Student: What is the target, and how does the starting design sit on it?

Tutor: The target is an Enterocin A Immunity superfamily protein from Furfurilactobacillus siliginis.

Student: For reference, the target's sequence is: MKQTEAIQQAAKDEVHELYNRLSQRTEQSVALLDITDVLMQVYRKIDTTERPEQLLDQLMNYIRNTSMVHHLHFSRDEEANIINLETLGTRVGFNSRSRSVVTKQEFYKLGEVVPQHSAK

The starting binder, a 66-residue minibinder, is: SEIEEFFERIKKVISPDNVSRYKEYIQIFEEYLEEDDDDDDYEEEKEELREIIKRLKELIEEVENQ

This is the structural model for those sequences.
Amino acid sequence: MKQTEAIQQAAKDEVHELYNRLSQRTEQSVALLDITDVLMQVYRKIDTTERPEQLLDQLMNYIRNTSMVHHLHFSRDEEANIINLETLGTRVGFNSRSRSVVTKQEFYKLGEVVPQHSAK
Amino acid sequence: SEIEEFFERIKKVISPDNVSRYKEYIQIFEEYLEEDDDDDDYEEEKEELREIIKRLKELIEEVENQ
Repeated sequence: MKQTEAIQQAAKDEVHELYNRLSQRTEQSVALLDITDVLMQVYRKIDTTERPEQLLDQLMNYIRNTSMVHHLHFSRDEEANIINLETLGTRVGFNSRSRSVVTKQEFYKLGEVVPQHSAK
Repeated sequence: SEIEEFFERIKKVISPDNVSRYKEYIQIFEEYLEEDDDDDDYEEEKEELREIIKRLKELIEEVENQ
């Protein structure tokens, strides 16, 4: 119980920092906007989820896959936030990490509107 | 391995300015390992966590001795 709260609070801080850094970039691609949307969803849910380490694993899967597909490059400070989130998620072990591709819709509940972004 | 790749990434970003966060994470992990909730199903994961803690401590010492 106390351990879960410590993970939740640390994760919230890292998500908040990463969100702010990415949102402050002058150039906002569709992929970057999708990542910041997902970060906001994780920020809102991390306090109430029964398995914060699983939510973090899903988040890291999403970020790494999206960055790979869209050739996103992170600054040193942004990468530090990402690595810190990965560190907080390692409690479940590397063998237990999800291997399926995680999509943006997985961070939204049934019936929630998933924001759509497009290049105009 | 995934653990080796993970530590290679940490080495690129760790510095005297942020080492305190890793110390905080170590404390969180050690408290988890000390809890009375020792499930047999999670022993492999706990052993990996012990290795992660050990290597984090070594890395922190290297950073602080620079």

Tutor: The binder's first helix lies along the target's Glu79 to Phe94, its second reaches across to the target's N-terminal helix, and its third meets the region around the target's Phe94. Every structure and effect here is computed by prediction, not measured.

Student: Does the binder mutation I3Q leave binding intact?

Tutor: Yes, predicted binding is essentially untouched. Gln3 rests against the target's Phe94 as Ile3 does, so this contact seems to tolerate a polar side chain. The starting design remains the running best.

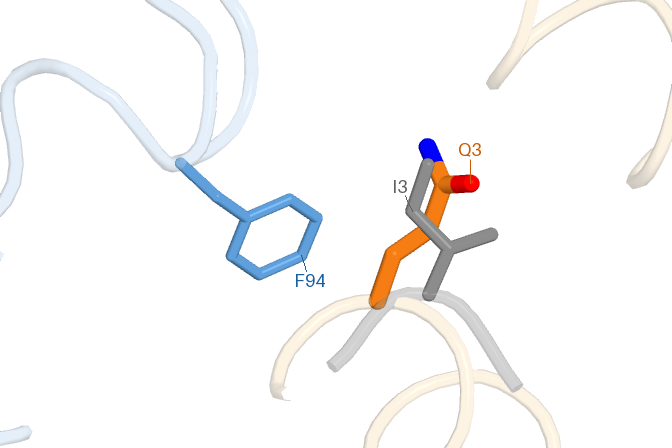
I3Q beside the target's Phe94, with the old side chain gray, the new one orange and target residues blue. Dashes in these pictures mark polar contacts in a single prediction; the text follows the consensus of the predictions, so the two can differ.

Student: Before I order Y32L with D37E, do they hurt binding?

Tutor: No, the pair is predicted to be neutral and is not kept. Leu32 preserves the tyrosine's packing on the target's Gln3 and Arg91, while binder position 37 makes no lasting contact either way.

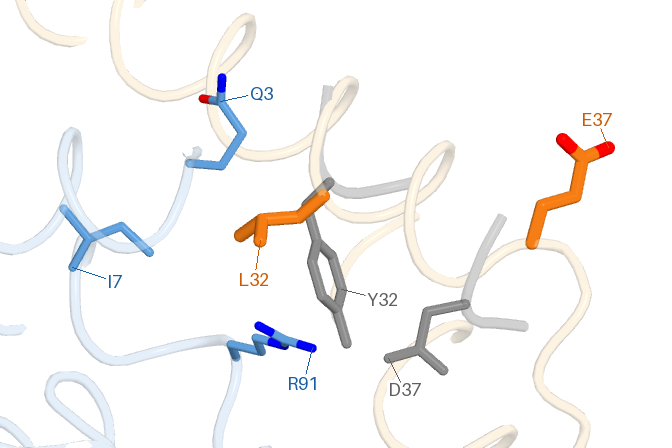
Y32L and D37E, with the target's Gln3, Ile7 and Arg91.

Student: Which direction does binding move with E2R?

Tutor: Nowhere in the prediction, so Glu2 stays. Arg2 keeps the contact with the target's Phe94 and adds a hydrogen bond to its backbone, but brings positive charge near the target's Arg97. Those effects may cancel.

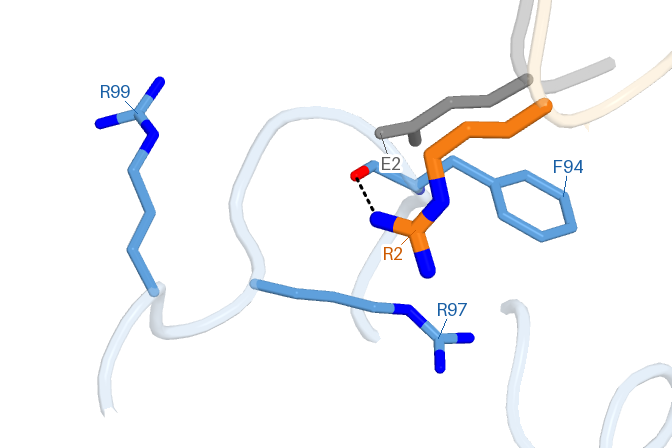
E2R, with the target's Phe94, Arg97 and Arg99.

Student: Does I3V preserve binding?

Tutor: Yes, computed binding hardly changes. The shorter valine still reaches the target's Phe94, again suggesting an undemanding position. Ile3 stays.

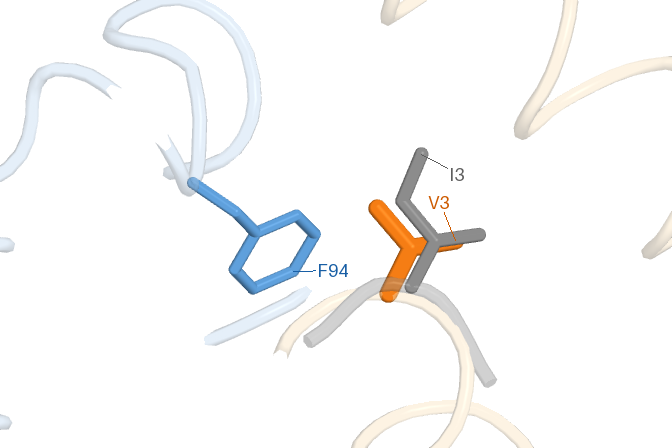
I3V, with the target's Phe94.

Student: Would E44M cost any binding?

Tutor: No, it is predicted to be neutral. Neither glutamate nor methionine holds a contact with the target, and the mutation is dropped.

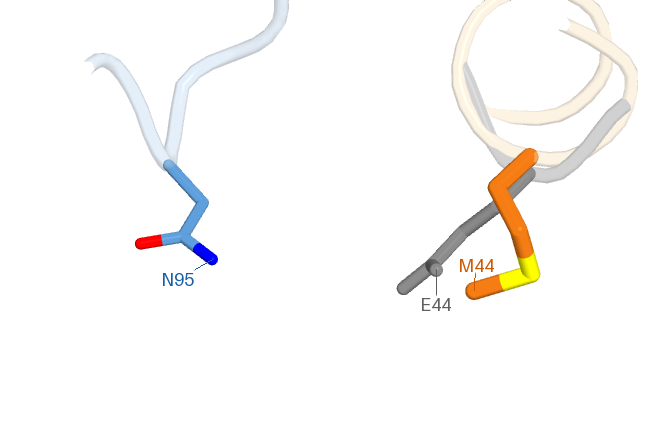
E44M, with the target's Asn95.

Student: Which way does D36Y take binding?

Tutor: Upward in the prediction, and this becomes the running best. Neither Asp36 nor Tyr36 steadily touches the target, so direct contact doesn't explain it. Elsewhere, the binder's Arg9 gains a salt bridge to the target's Glu79 and the binder's Tyr25 meets the target's Ala10, while the first helix loses packing on the target's Phe94. The benefit may be indirect.

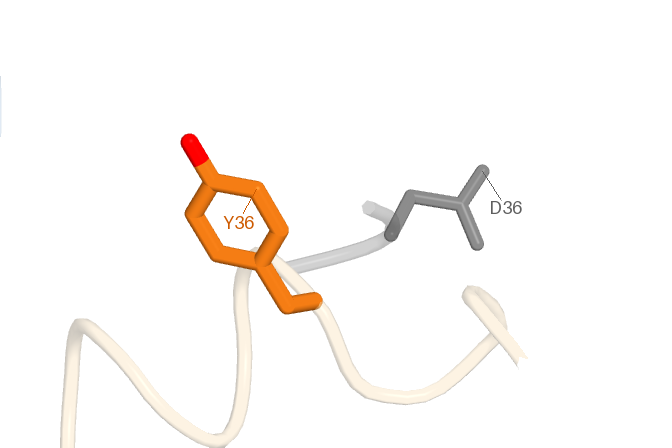
D36Y, with the old binder laid onto the new pose and no target residue close enough to draw.

Student: Does binding survive E48Q intact?

Tutor: No, predicted binding is impaired, so Glu48 stays. Both side chains only graze the target's Phe94, and the binder's Tyr25 loses the target's Ala10. Removing the negative charge may matter, but the contacts leave the cause unclear.

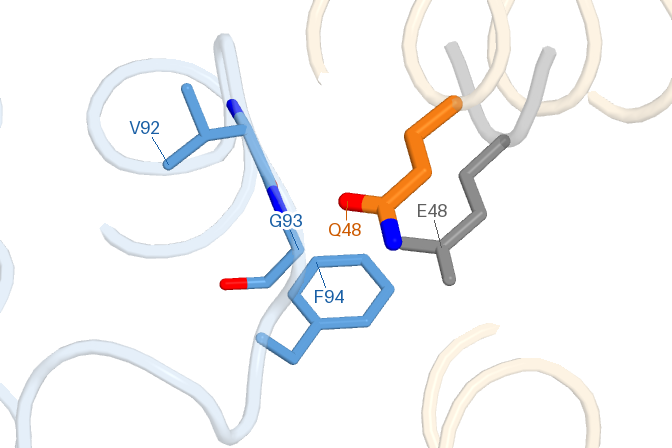
E48Q, with the target's Val92, Gly93 and Phe94.

Student: Before I put I10Y on the order sheet, does it hurt?

Tutor: No, it greatly helps predicted binding and joins D36Y in the running best. Tyr10 keeps the isoleucine's packing on the target's Ile83 and adds a hydrogen bond to the target's Thr87. A long ring tipped with a hydroxyl plausibly suits this patch, where greasy and polar side chains sit together.

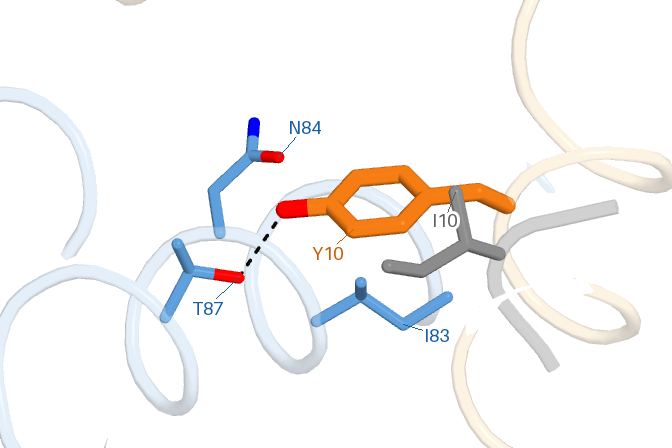
I10Y, with the target's Ile83, Asn84 and Thr87.

Student: Where does binding go with Y10V?

Tutor: Steeply downward in the model, so Tyr10 stays. Valine loses the hydrogen bond to the target's Thr87 and scarcely reaches the target's Ile83. The salt bridge from the binder's Arg9 to the target's Glu79 also goes, suggesting that the tyrosine steadies its neighbors.

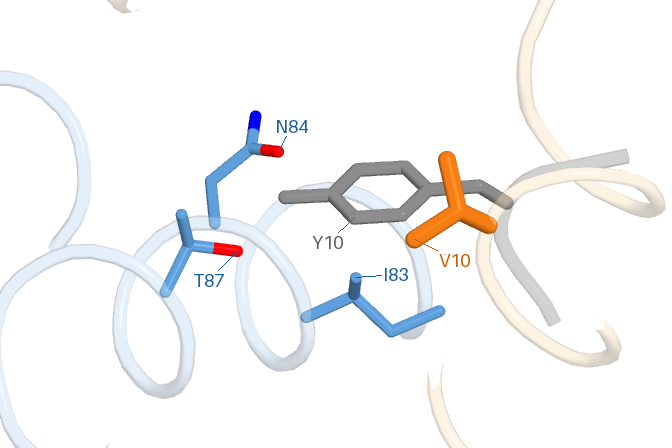
Y10V, with the target's Ile83, Asn84 and Thr87.

Student: Does I28V leave binding unharmed?

Tutor: No, it weakens predicted binding. Ile28 touches the target's Ala6 and Ile7, whereas valine reaches only Ala6. One carbon apparently matters for covering this hydrophobic patch, and Ile28 is retained.

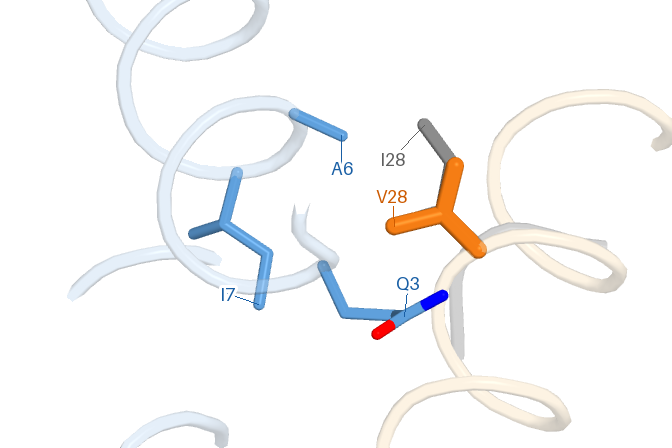
I28V, with the target's Gln3, Ala6 and Ile7.

Student: Would Y10T with Y22F hurt binding?

Tutor: Yes, predicted binding suffers, and neither is kept. Thr10 touches the target's Ile83 but loses the bond to the target's Thr87, probably being too short. Phe22, lacking a hydroxyl, gives up its hydrogen bond to the target's Asn84 and leans on Ile83 instead. The pose shifts too, and the blame cannot be divided.

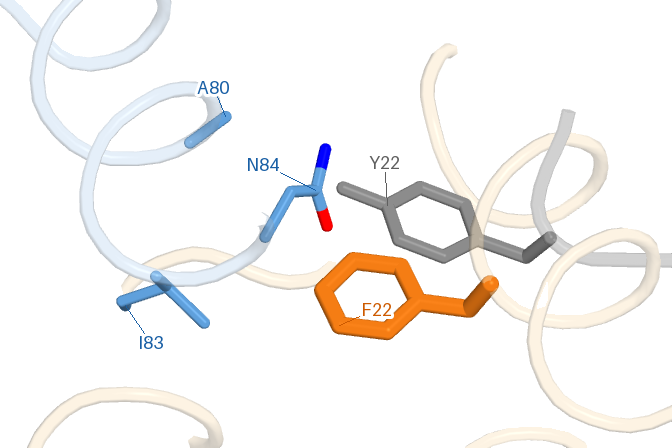
Y22F, with the target's Ala80, Ile83 and Asn84.

Student: Which direction does binding move with V13R?

Tutor: Sharply downward, by prediction. Val13 nestles among the target's Arg76, Glu79, Ala80 and Ile83. Arginine retains only Glu79 and Ala80, and forms no salt bridge with that glutamate. The site seems to suit a compact hydrophobic residue, so Val13 stays.

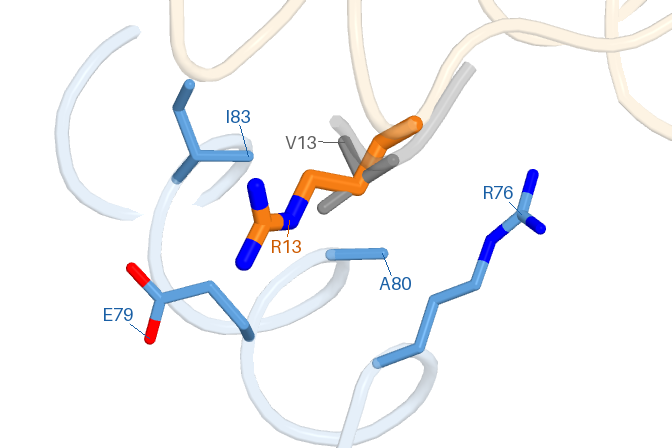
V13R, with the target's Arg76, Glu79, Ala80 and Ile83.

Student: Is binding intact after Y10L with Y32Q?

Tutor: No, predicted binding is badly impaired, and both are discarded. Leu10 touches the target's Ile83 but cannot hydrogen-bond to the target's Thr87. Gln32 keeps the target's Gln3 and meets its Arg91, but abandons its Ile7, Val92 and Phe94, which the tyrosine covers. Either loss could contribute.

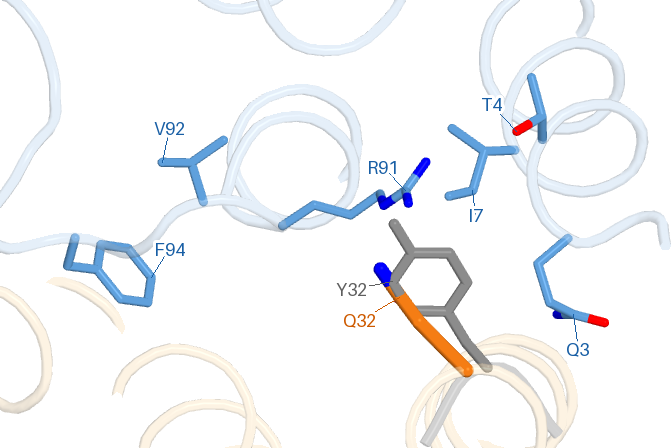
Y32Q, with the target's Gln3, Ile7, Arg91, Val92 and Phe94.

Student: Before I order Y32S alone, does it hurt?

Tutor: Yes, predicted binding suffers greatly, so Tyr32 stays. Serine keeps only the target's Gln3, losing its Ile7, Val92 and Phe94. Since leucine is tolerated in the earlier pair, the need is probably for hydrophobic bulk.

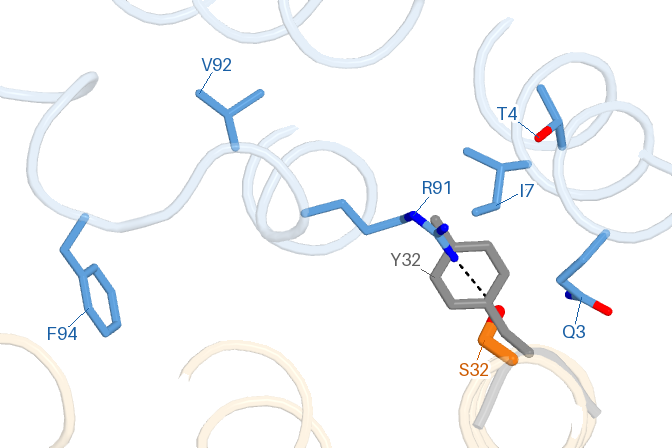
Y32S, with the target's Gln3, Ile7, Val92 and Phe94.

Student: Which way does binding move with F6L and P16K?

Tutor: Upward in the prediction, and both enter the running best. Phe6 lies against the target's Ile83, Glu86, Thr87 and Arg91, while Leu6 merely brushes Ile83 and Thr87. Binder position 16, in a loop, holds no contact before or after. The binder's Tyr10 gains a hydrogen bond to the target's Asn84, perhaps because it has more room, but neither mutation can be credited alone.

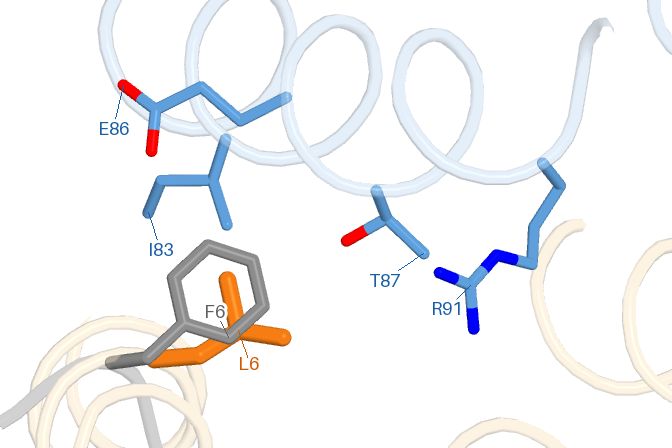
F6L, with the target's Ile83, Glu86, Thr87 and Arg91.

Student: Does I52L leave binding intact?

Tutor: No, computed binding weakens, and Ile52 stays. Isoleucine only skims the target's Thr87 and Arg91, while leucine settles against Arg91. However, the binder's Tyr10 loses its bond to the target's Asn84, and the binder's Phe29 loses the target's Leu88. The changed branching may disturb better contacts nearby.

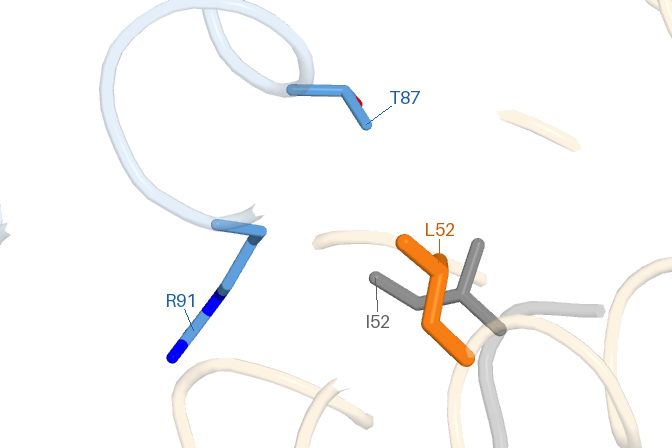
I52L, with the target's Thr87 and Arg91.

Student: If I order Y32F, will binding suffer?

Tutor: No, it is predicted to be essentially neutral and is not adopted. Phe32 loses the target's Thr4 and the hydrogen bond to its Arg91 backbone, but keeps its Gln3, Ile7 and Phe94 and adds its Val92. The hydroxyl looks dispensable.

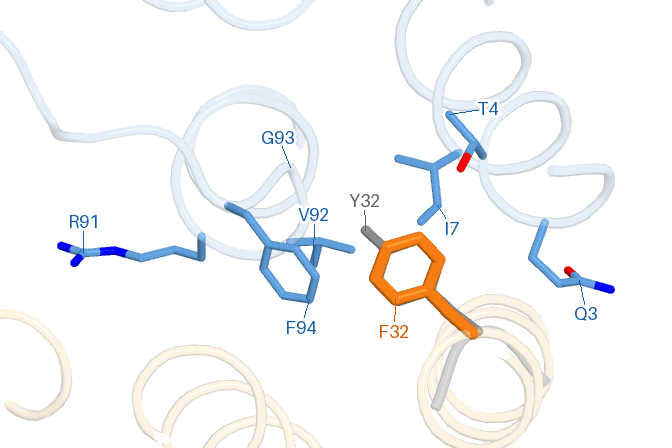
Y32F, with the target's Gln3, Ile7, Arg91, Val92 and Phe94.

Student: Where does E2P take binding?

Tutor: Nowhere; the prediction stays flat, and Glu2 remains. Neither residue has a lasting target contact now, and proline is often tolerated at the start of a helix.

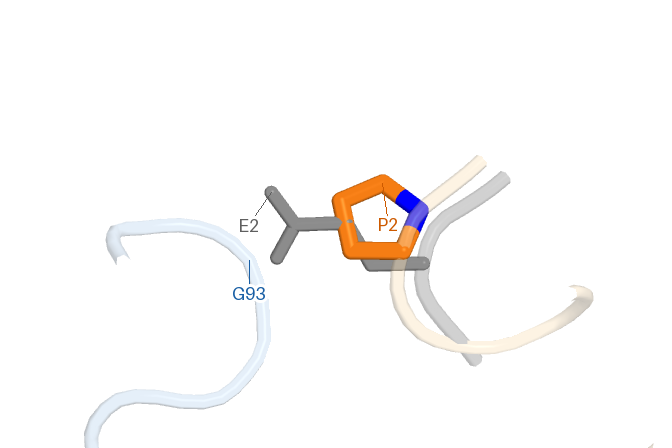
E2P, with the target's Gly93.

Student: Do Y25F and Y32F together leave binding intact?

Tutor: Yes, predicted binding is about the same, so the running best stands. Phe25 loses the hydrogen bond to the target's Glu14 and the contact with its Ala10, yet still lies on its Asn84 and Leu88. Phe32 again loses the bond to the target's Arg91 but covers its Gln3, Ile7 and Phe94. The rings seem to matter more than their hydroxyls.

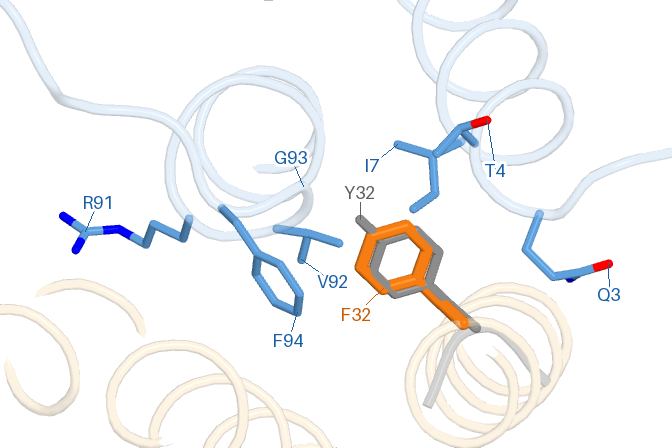
Y32F, with the target's Gln3, Ile7, Arg91 and Phe94.

Student: Which design is best overall?

Tutor: The one carrying F6L, I10Y, P16K and D36Y, predicted to bind far better than the start, with a confidently modelled interface. In it, Tyr36 hydrogen-bonds to the target's Thr4, and Glu48 forms a salt bridge with the target's Arg91.

Its sequence is: SEIEELFERYKKVISKDNVSRYKEYIQIFEEYLEEYDDDDDYEEEKEELREIIKRLKELIEEVENQ

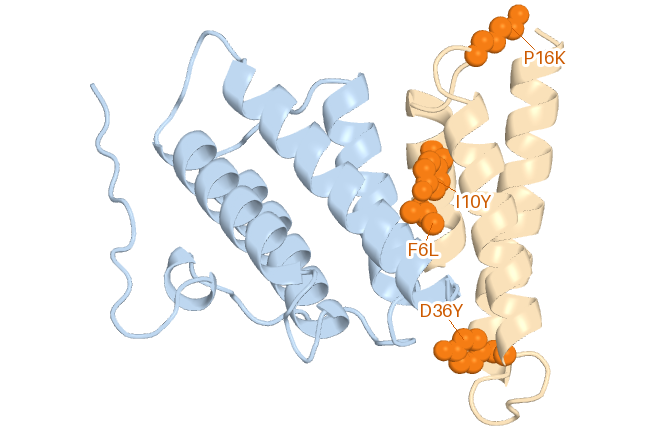
The final complex, with the target pale blue, the binder pale orange and side chains that differ from the start as orange spheres.

Student: So what does this target want from a binder?

Tutor: The predictions favor tyrosine at binder position 10, covering the target's Ile83 and hydrogen-bonding to its Asn84 and Thr87. They favor a compact valine at 13 beside the target's Ala80, isoleucine at 28 against the target's N-terminal helix, and a large hydrophobic residue at 32 reaching the target's Ile7 and Phe94. At 25, either tyrosine or phenylalanine appears to serve over the target's Leu88.

They also favor tyrosine at 36, glutamate at 48, isoleucine at 52 and the Leu6 and Lys16 pair, for less certain reasons. Around these, the modelled interface has the binder's Arg9 and Arg21 pairing with target glutamates and its Tyr22 bonding to the target's Asn84. Binder positions 2, 3 and 44 look permissive. The predictions argue against smaller side chains at 10 or 28, arginine at 13, and a small polar residue at 32.